The target was an ABM domain-containing protein from Hymenobacter.

Target sequence: MPTSDKVAERHLLVTVQSQPAHRARVQEILLELVGLVRAEPGCIYYNIFQQAEAPDTFLIAAAWLDDEAIAAHPTPPQSRLVEQLLPLLTAPMQVLPIRRVSENPA

Starting minibinder sequence: SEAYASALRKLLIRAAHLLFMSIFKPANTGRARRHKDRVIARTESLIQKIYALHQRVRNGEPITQQEIDDLAQELEELEAAAAQ

The predicted pose of the binder on its target:
């Protein structure tokens, strides 16, 4: 089976909790990160969600092809954005590593 | 001061990176898993301390260079522990 990609893939969910006064800025920074992260050759996906009932809470769902791809993050431009992001939050970002158990859609 | 806030942001980035790399570090034995869990827990606690001190600076509350140096020393110790 040519699906060894599944085992090598590194997926994660991240919870980002914005200070209420800074929600718009937090969203803006996260959207800028989307463009930079998706440009990485090893990025499979990088998606930002806002929790429907708690709009100051954002969720990132992201994946990279393998350990080498994820270890390259963050790049210098991304690091500058993260430096701006972290002080605007109410809590540390929570990172949940996950694995894909389903097959990709056809 | 802005110098203090900048130093704390740099510590926060270093600690967040350490936590991220620790979460993805392989641990195939029970002892390795417990060590990994301890490093993760201590790094999470340190991040909360750094974050709290940074917010005090942003709120105009006084802090000292010694408070920053203590957090930096703890981070150095955790970076060393994570490398074991």

All structures and binding outcomes here were computed, and none was measured in an experiment.

Round 1 made the swap Leu12Tyr in the binder's first helix. Next to the starting design, the variant was predicted to bind better, and it was carried forward. Leucine had rested against target Leu86. Tyrosine kept that contact, reached target Met93 and hydrogen-bonded to its backbone, so a longer side chain with a polar tip probably suited the site. Elsewhere, binder Lys10 gained a salt bridge to target Glu83, and binder Tyr51 added packing on target Leu86 and a hydrogen bond to the Ala91 backbone.

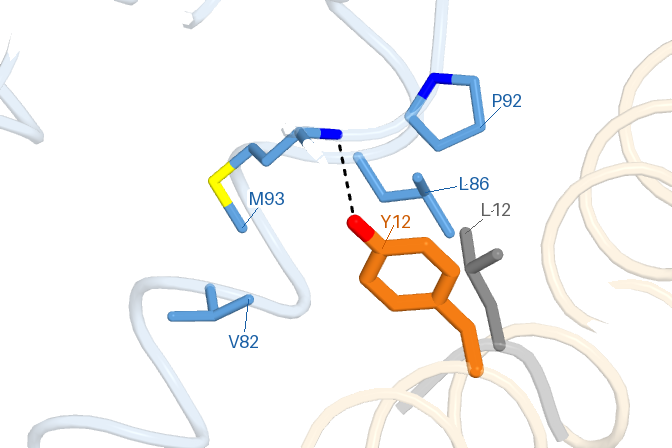
Binder Leu12Tyr, with the old side chain in gray, the new one in orange, and target Val82, Leu86, Pro92 and Met93 in blue. Here and below, any dashes link polar atoms that lie close in one sampled model; the discussion ignores those that don't recur across predictions.

Round 2 paired Tyr51Arg with Arg58Gln in the binder's second helix. With these swaps, the binder was predicted to bind far less tightly than the best design so far, and both were dropped. Tyr51 had covered target Leu86 and the Thr90 to Pro92 stretch of a loop, hydrogen-bonding to the loop backbone, while Arg58 had leaned on target Pro87. The variant could not be placed reliably, leaving no new contacts to examine. Trading a flat ring for a flexible, charged chain was one plausible cause.

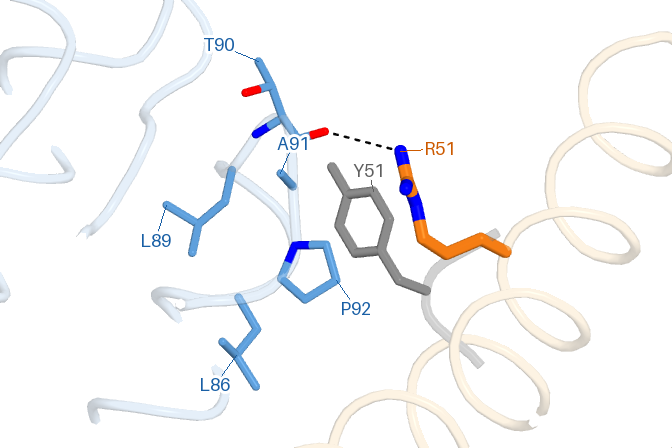
Binder Tyr51Arg beside target Leu86 and Leu89 to Pro92.

Round 3 tried Tyr51Trp. In terms of predicted binding, it was neither a gain nor a loss, and tyrosine stayed. Tryptophan lay against target Leu86, Leu89, Ala91 and Pro92 without tyrosine's hydrogen bonds, while binder Ile47 and Gln48 lost touch with target Pro92. The even result suggested that a broad aromatic face could serve here without bonding to the backbone.

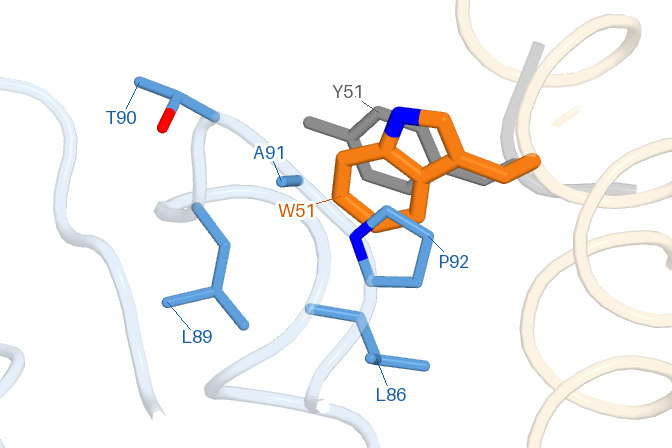
Binder Tyr51Trp with target Leu86 and Leu89 to Pro92.

Round 4 combined Arg9His and Ile47Val, one on each binder helix. The pair greatly weakened predicted binding and was discarded. Arg9 had lain against target Glu83 and Ile47 against target Pro92. Both replacements had less reach, but no dependable complex emerged, so contacts could not show which was responsible.

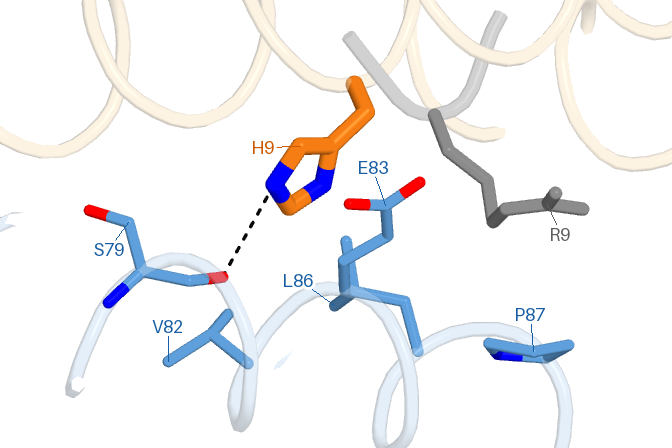
Binder Arg9His near target Ser79, Val82, Glu83, Leu86 and Pro87.

Round 5 introduced Lys10Arg and Tyr51Gln, which sharply lowered predicted binding and were not kept. The modelled placement was again too uncertain to read. Arginine retained the positive charge that had paired Lys10 with target Glu83, whereas glutamine removed the ring covering the target loop. Chemistry made the lost ring the likelier cause, though the swaps were not tested separately.

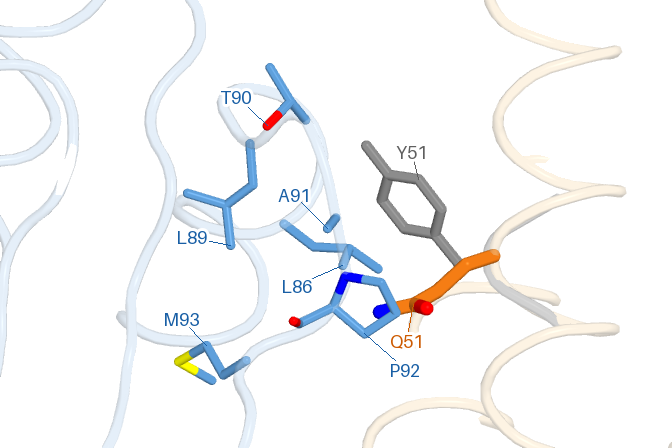
Binder Tyr51Gln, laid onto the earlier design's pose, with target Leu86 and Leu89 to Met93.

Round 6 made Tyr51Phe and Arg58Met. Next to the best design so far, this variant was predicted to bind far better, and both swaps were carried forward. Phe51 packed along target Leu89 to Pro92, with no hydroxyl to bond to the backbone, and Met58 took over arginine's contact with target Pro87. Burying polar groups carries the cost of stripping away their water, so nonpolar side chains may have suited this largely nonpolar patch. Neither swap could be credited alone.

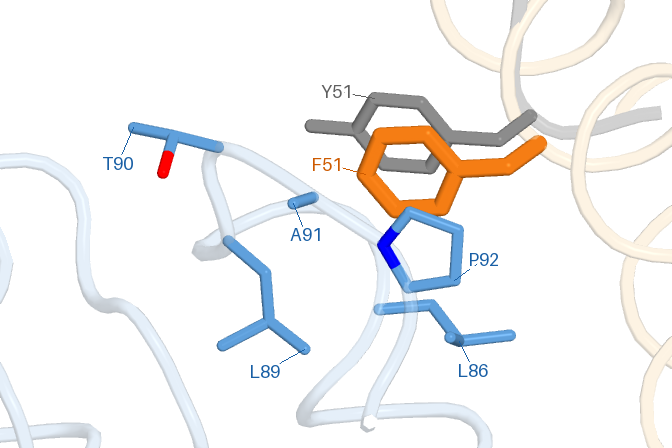
Binder Tyr51Phe alongside target Leu86 and Leu89 to Pro92.

Round 7 tested Phe24Leu in the first helix and Gln55His in the second. With them, the modelled binder appeared to bind less tightly, so neither was kept. Phe24 had touched target Arg10, Leu12, Ile70 and Pro97, while leucine reached only Arg10 and Ile70. Gln55 had merely grazed the target, and histidine found no lasting contact. The loss probably reflected poorer filling of the space against the target's strands.

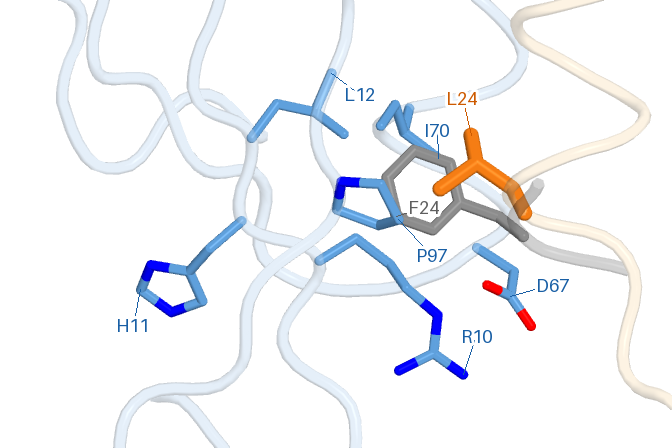
Binder Phe24Leu among target Arg10, Leu12, Ile70 and Pro97.

Round 8 shortened a second-helix side chain with Gln48Asn. For predicted binding, this was about even with the best design so far, and glutamine stayed. Gln48 had packed against target Pro92, whereas asparagine only brushed target Pro92 and Gln94. That packing seemed to contribute little.

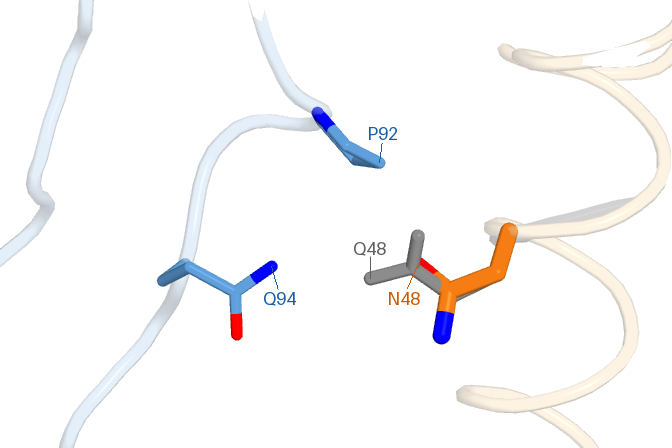
Binder Gln48Asn near target Pro92 and Gln94.

Round 9 restored the starting residue with Tyr12Leu. This swap weakened predicted binding, and tyrosine was retained. Leucine still met target Leu86 but gave up Pro92, Met93 and the hydrogen bond to the Met93 backbone. Binder His54 also lost target Leu86, and binder Met58 lost target Pro87. As in round 1, tyrosine's reach to the loop appeared to matter.

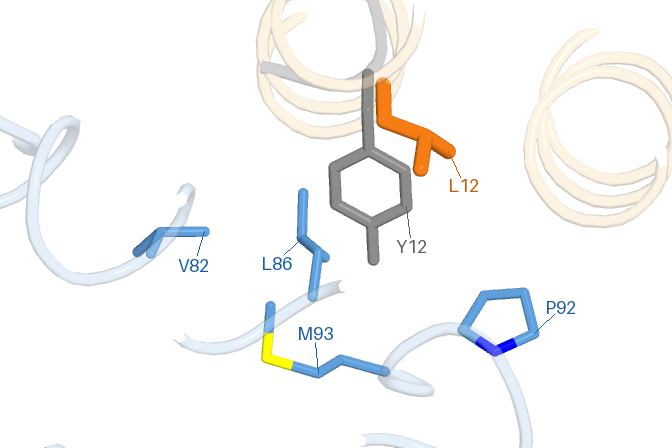
Binder Tyr12Leu with target Val82, Leu86, Pro92 and Met93.

Round 10 introduced His17Asn and His54Trp, one on each helix, which lowered predicted binding by a wide margin and were dropped. His17 had only skimmed target His73 and Pro74, and asparagine was similarly loose beside target Pro74 and Ser79. Trp54 touched target Leu86 and Pro87, just as histidine had. The contacts did not explain so large a loss.

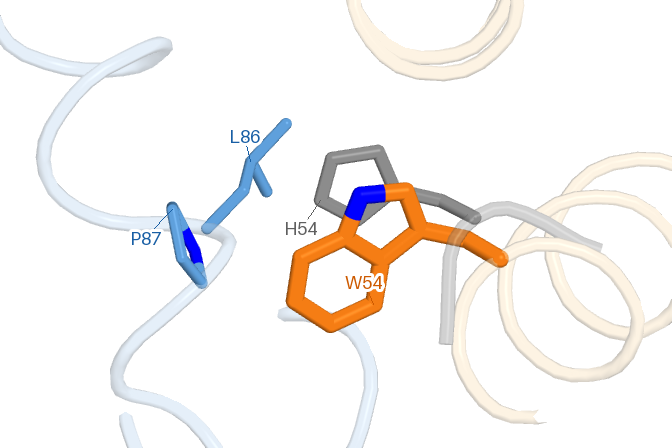
Binder His54Trp beside target Leu86 and Pro87.

Round 11 combined Phe24Arg with Phe51Tyr. Next to the best design so far, the variant was predicted to bind far worse, and it was set aside. Arg24 lost the packing on target Leu12 and Ile70 and brought a positive charge close to target Arg10, a likely repulsion. Binder Phe20 also lost target His73. Tyr51 hydrogen-bonded to the backbone of target Leu89 and Ala91 but packed only against Ala91 and Pro92, so both swaps could have contributed.

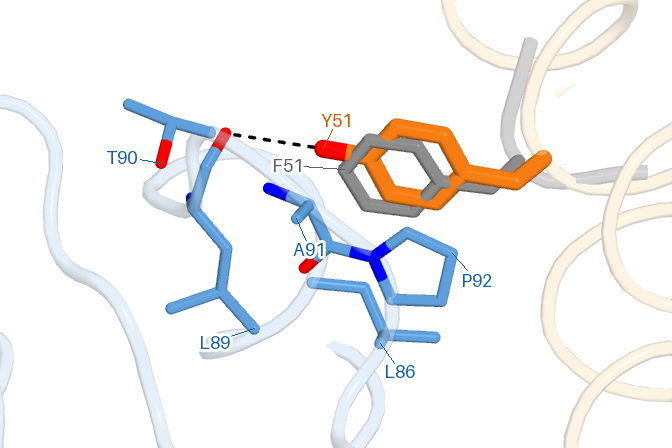
Binder Phe51Tyr near target Leu86 and Leu89 to Pro92.

Round 12 made Phe20Ile and Ile23Leu, about a turn apart in the first helix. With these swaps, the binder was predicted to bind more tightly, and both were carried forward. Ile20 kept target Leu12 and Ile70, gave up Trp64 and His73, and added Val95. Leu23 met target Val95 and Pro97, as isoleucine had. Binder Ile13 gained target Ser79, binder Met21 gained target Ile70, and binder His17 hydrogen-bonded to the backbone of target Ala71. The pair may have let the helix settle more snugly.

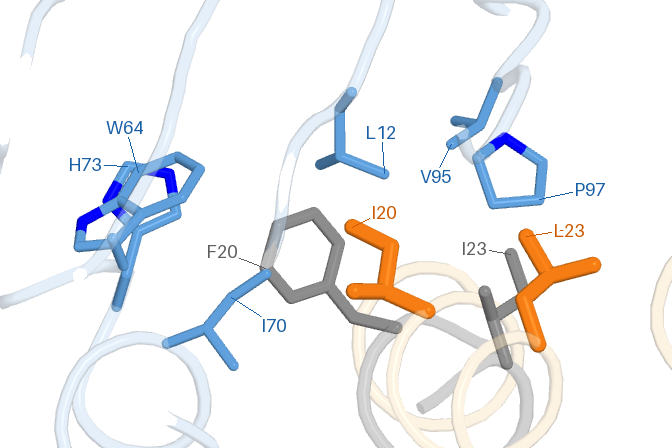
Binder Phe20Ile and Ile23Leu with target Leu12, Trp64, Ile70, His73, Val95 and Pro97.

Round 13 tried Ile47Tyr and His54Ile in the second helix. In terms of predicted binding, this was a step backward, and neither was kept. Tyr47 held on to target Pro92 and added packing and a backbone hydrogen bond at target Met93. However, Ile54 lost histidine's contact with target Pro87 and scarcely reached Leu86. Binder Leu23 also lost target Val95, and binder Gln48 lost target Pro92. The new hydrogen bond apparently did not make up for the lost packing.

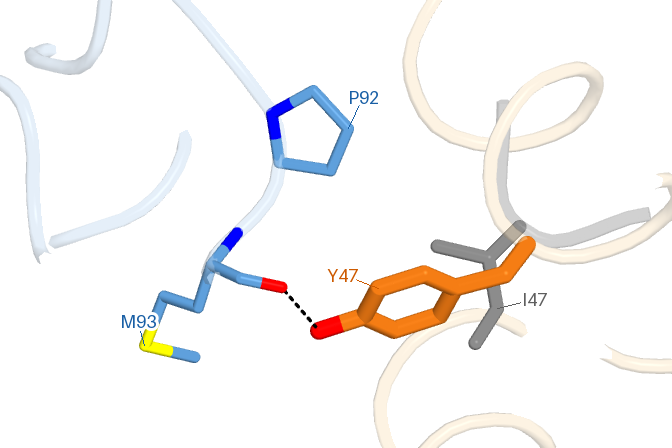
Binder Ile47Tyr beside target Pro92 and Met93.

Round 14 paired Lys10Gln with Phe51Ile. These swaps severely weakened predicted binding and were rejected. Neutral glutamine could not keep the salt bridge to target Glu83, and Ile51 touched only target Pro92, where the ring had spanned Leu89 to Pro92. Binder Tyr12 and Ile47 both lost target Pro92, and Tyr12 lost its hydrogen bond to target Met93. The ring may have supported its neighbours, though its share could not be separated from that of the charge.

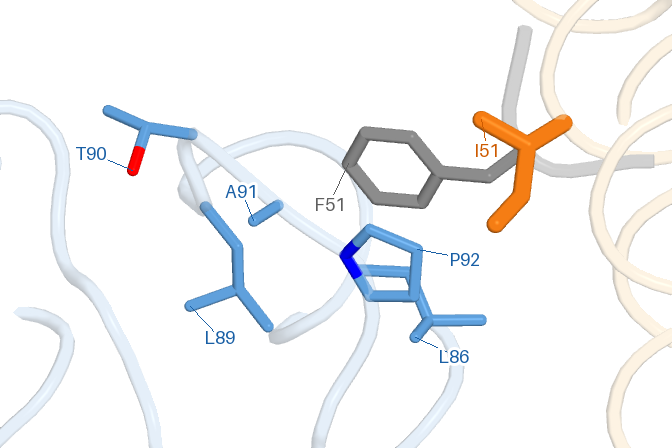
Binder Phe51Ile with target Leu86 and Leu89 to Pro92.

Round 15 introduced Ile13Leu in the first helix, which left predicted binding essentially intact, and isoleucine stayed. Leucine preserved the contacts with target Ser79 and Val82 and added Glu83. This face of the target helix seemed to accept either shape of medium-sized nonpolar side chain.

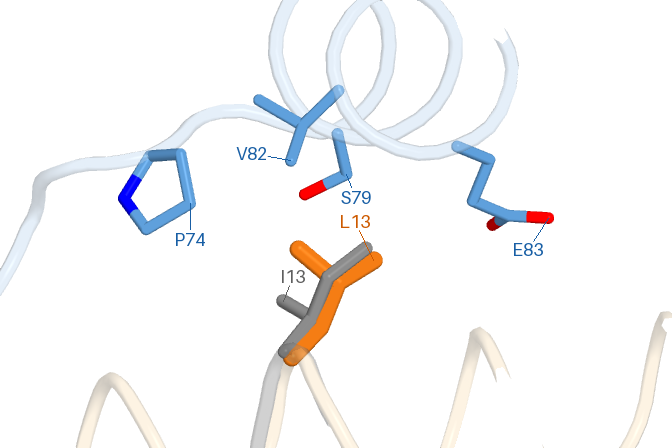
Binder Ile13Leu near target Pro74, Ser79, Val82 and Glu83.

Round 16 combined Arg9Pro and Phe51Leu. Next to the best design so far, the variant was predicted to bind far worse, and it was dropped. Pro9 kept target Glu83 but lost Leu86, and proline, lacking a backbone amide hydrogen, may have disturbed the binder's helix. Leu51 reached only target Pro92. Binder Tyr12 and Ile47 lost the same loop contacts as in round 14, which again suggested a supporting role for the ring.

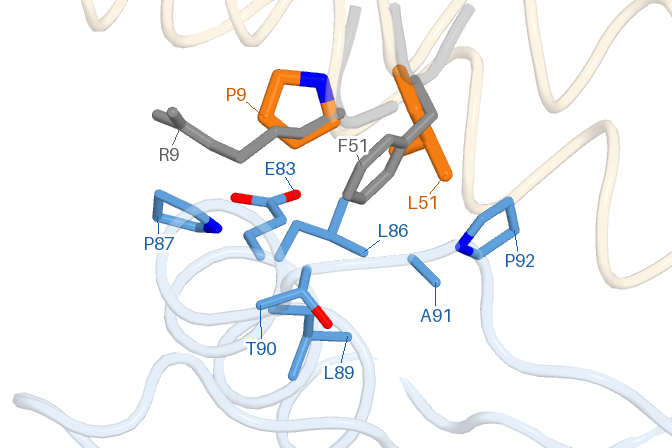
Binder Phe51Leu and Arg9Pro with target Glu83, Leu86, Pro87 and Leu89 to Pro92.

Round 17 tested Ser6Arg, early in the first helix, together with Gln48Asn. With both, the modelled binder appeared to bind about as tightly, and neither was adopted. Arg6, like serine, only grazed target Glu83, and Asn48 again loosened the contact with target Pro92. Binder Ile13 picked up target Glu83. Both swapped positions seemed peripheral.

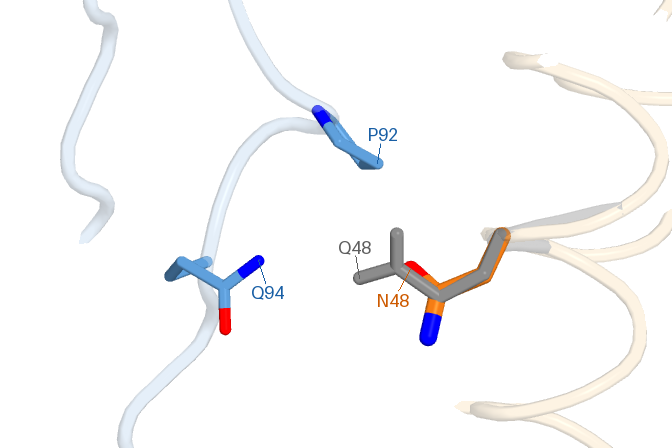
Binder Gln48Asn beside target Pro92 and Gln94.

Round 18 reversed a charge with Arg9Glu. In terms of predicted binding, it was neither a gain nor a loss, and arginine stayed. Glutamate put a negative charge near target Glu83 yet still packed against Glu83 and Leu86, and binder Ile13 again gained target Glu83. Packing seemed to matter more than charge at binder position 9.

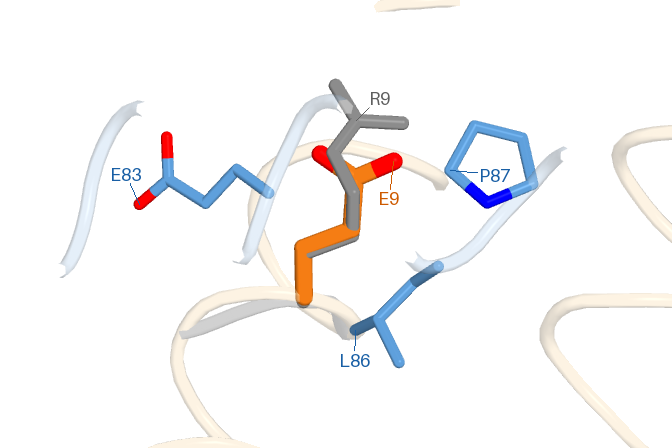
Binder Arg9Glu near target Glu83, Leu86 and Pro87.

Round 19 made Ile13Trp and Phe51Leu. The pair greatly weakened predicted binding and was discarded. Trp13 kept target Ser79 and Val82, added Pro74 and hydrogen-bonded to Ser79, while binder His17 gained packing on target Ala71. Leu51 touched target Leu86 and Pro92 but left Leu89 to Ala91 uncovered. The binder also lost its Lys10 salt bridge, the Arg9 contact with target Leu86 and the Tyr12 contact with target Pro92. The missing ring, the bulky tryptophan or both could have been responsible.

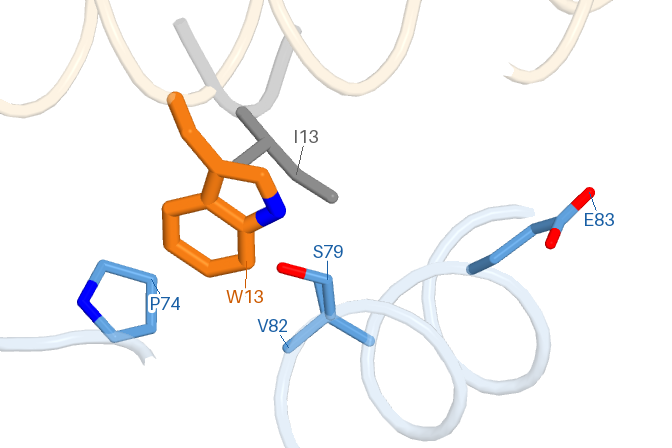
Binder Ile13Trp with target Pro74, Ser79, Val82 and Glu83.

The best design overall was the round 12 variant, carrying Leu12Tyr, Phe20Ile, Ile23Leu, Tyr51Phe and Arg58Met. It was predicted to bind far better than the start, and its interface was modelled with confidence.

Final sequence: SEAYASALRKLYIRAAHLLIMSLFKPANTGRARRHKDRVIARTESLIQKIFALHQRVMNGEPITQQEIDDLAQELEELEAAAAQ

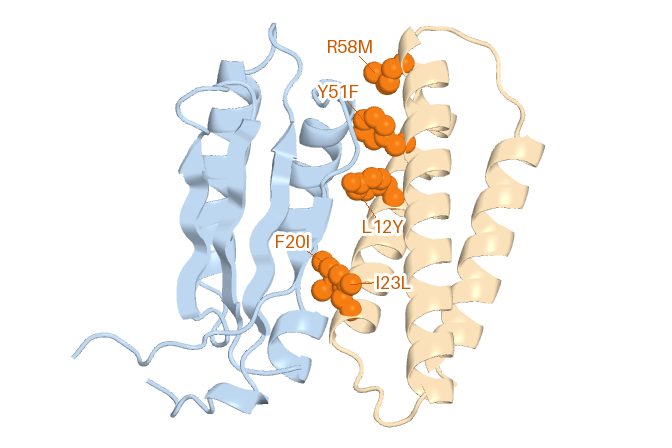
The whole final complex, with the target in pale blue, the binder in pale orange and the side chains that differ from the start as orange spheres.

The predictions favored a binder that covered two largely nonpolar patches. At the target's Leu89 to Met93 loop, they favored tyrosine at binder position 12, bonded to the Met93 backbone, and an aromatic ring at binder position 51. Tyrosine and tryptophan were about equal there, and phenylalanine did best, introduced together with binder Met58 against target Pro87. At the patch formed by target Leu12, Ile70, Val95 and Pro97, they favored the aliphatic binder pair Ile20 and Leu23 beside the ring of Phe24.

Around these patches, the preferred binder had Lys10 paired with target Glu83, isoleucine or leucine at position 13, His17 bonded to target Ala71, Ile47 on target Pro92 and His54 on target Pro87, although most of these were only varied alongside another swap. Binder positions 6 and 48 tolerated the changes tried, and position 9 accepted glutamate. The predictions disfavored variants with a nonaromatic residue at binder position 51, leucine at 24, a positive charge facing target Arg10, or proline at 9. Extra hydrogen bonds did not rescue variants that gave up packing elsewhere.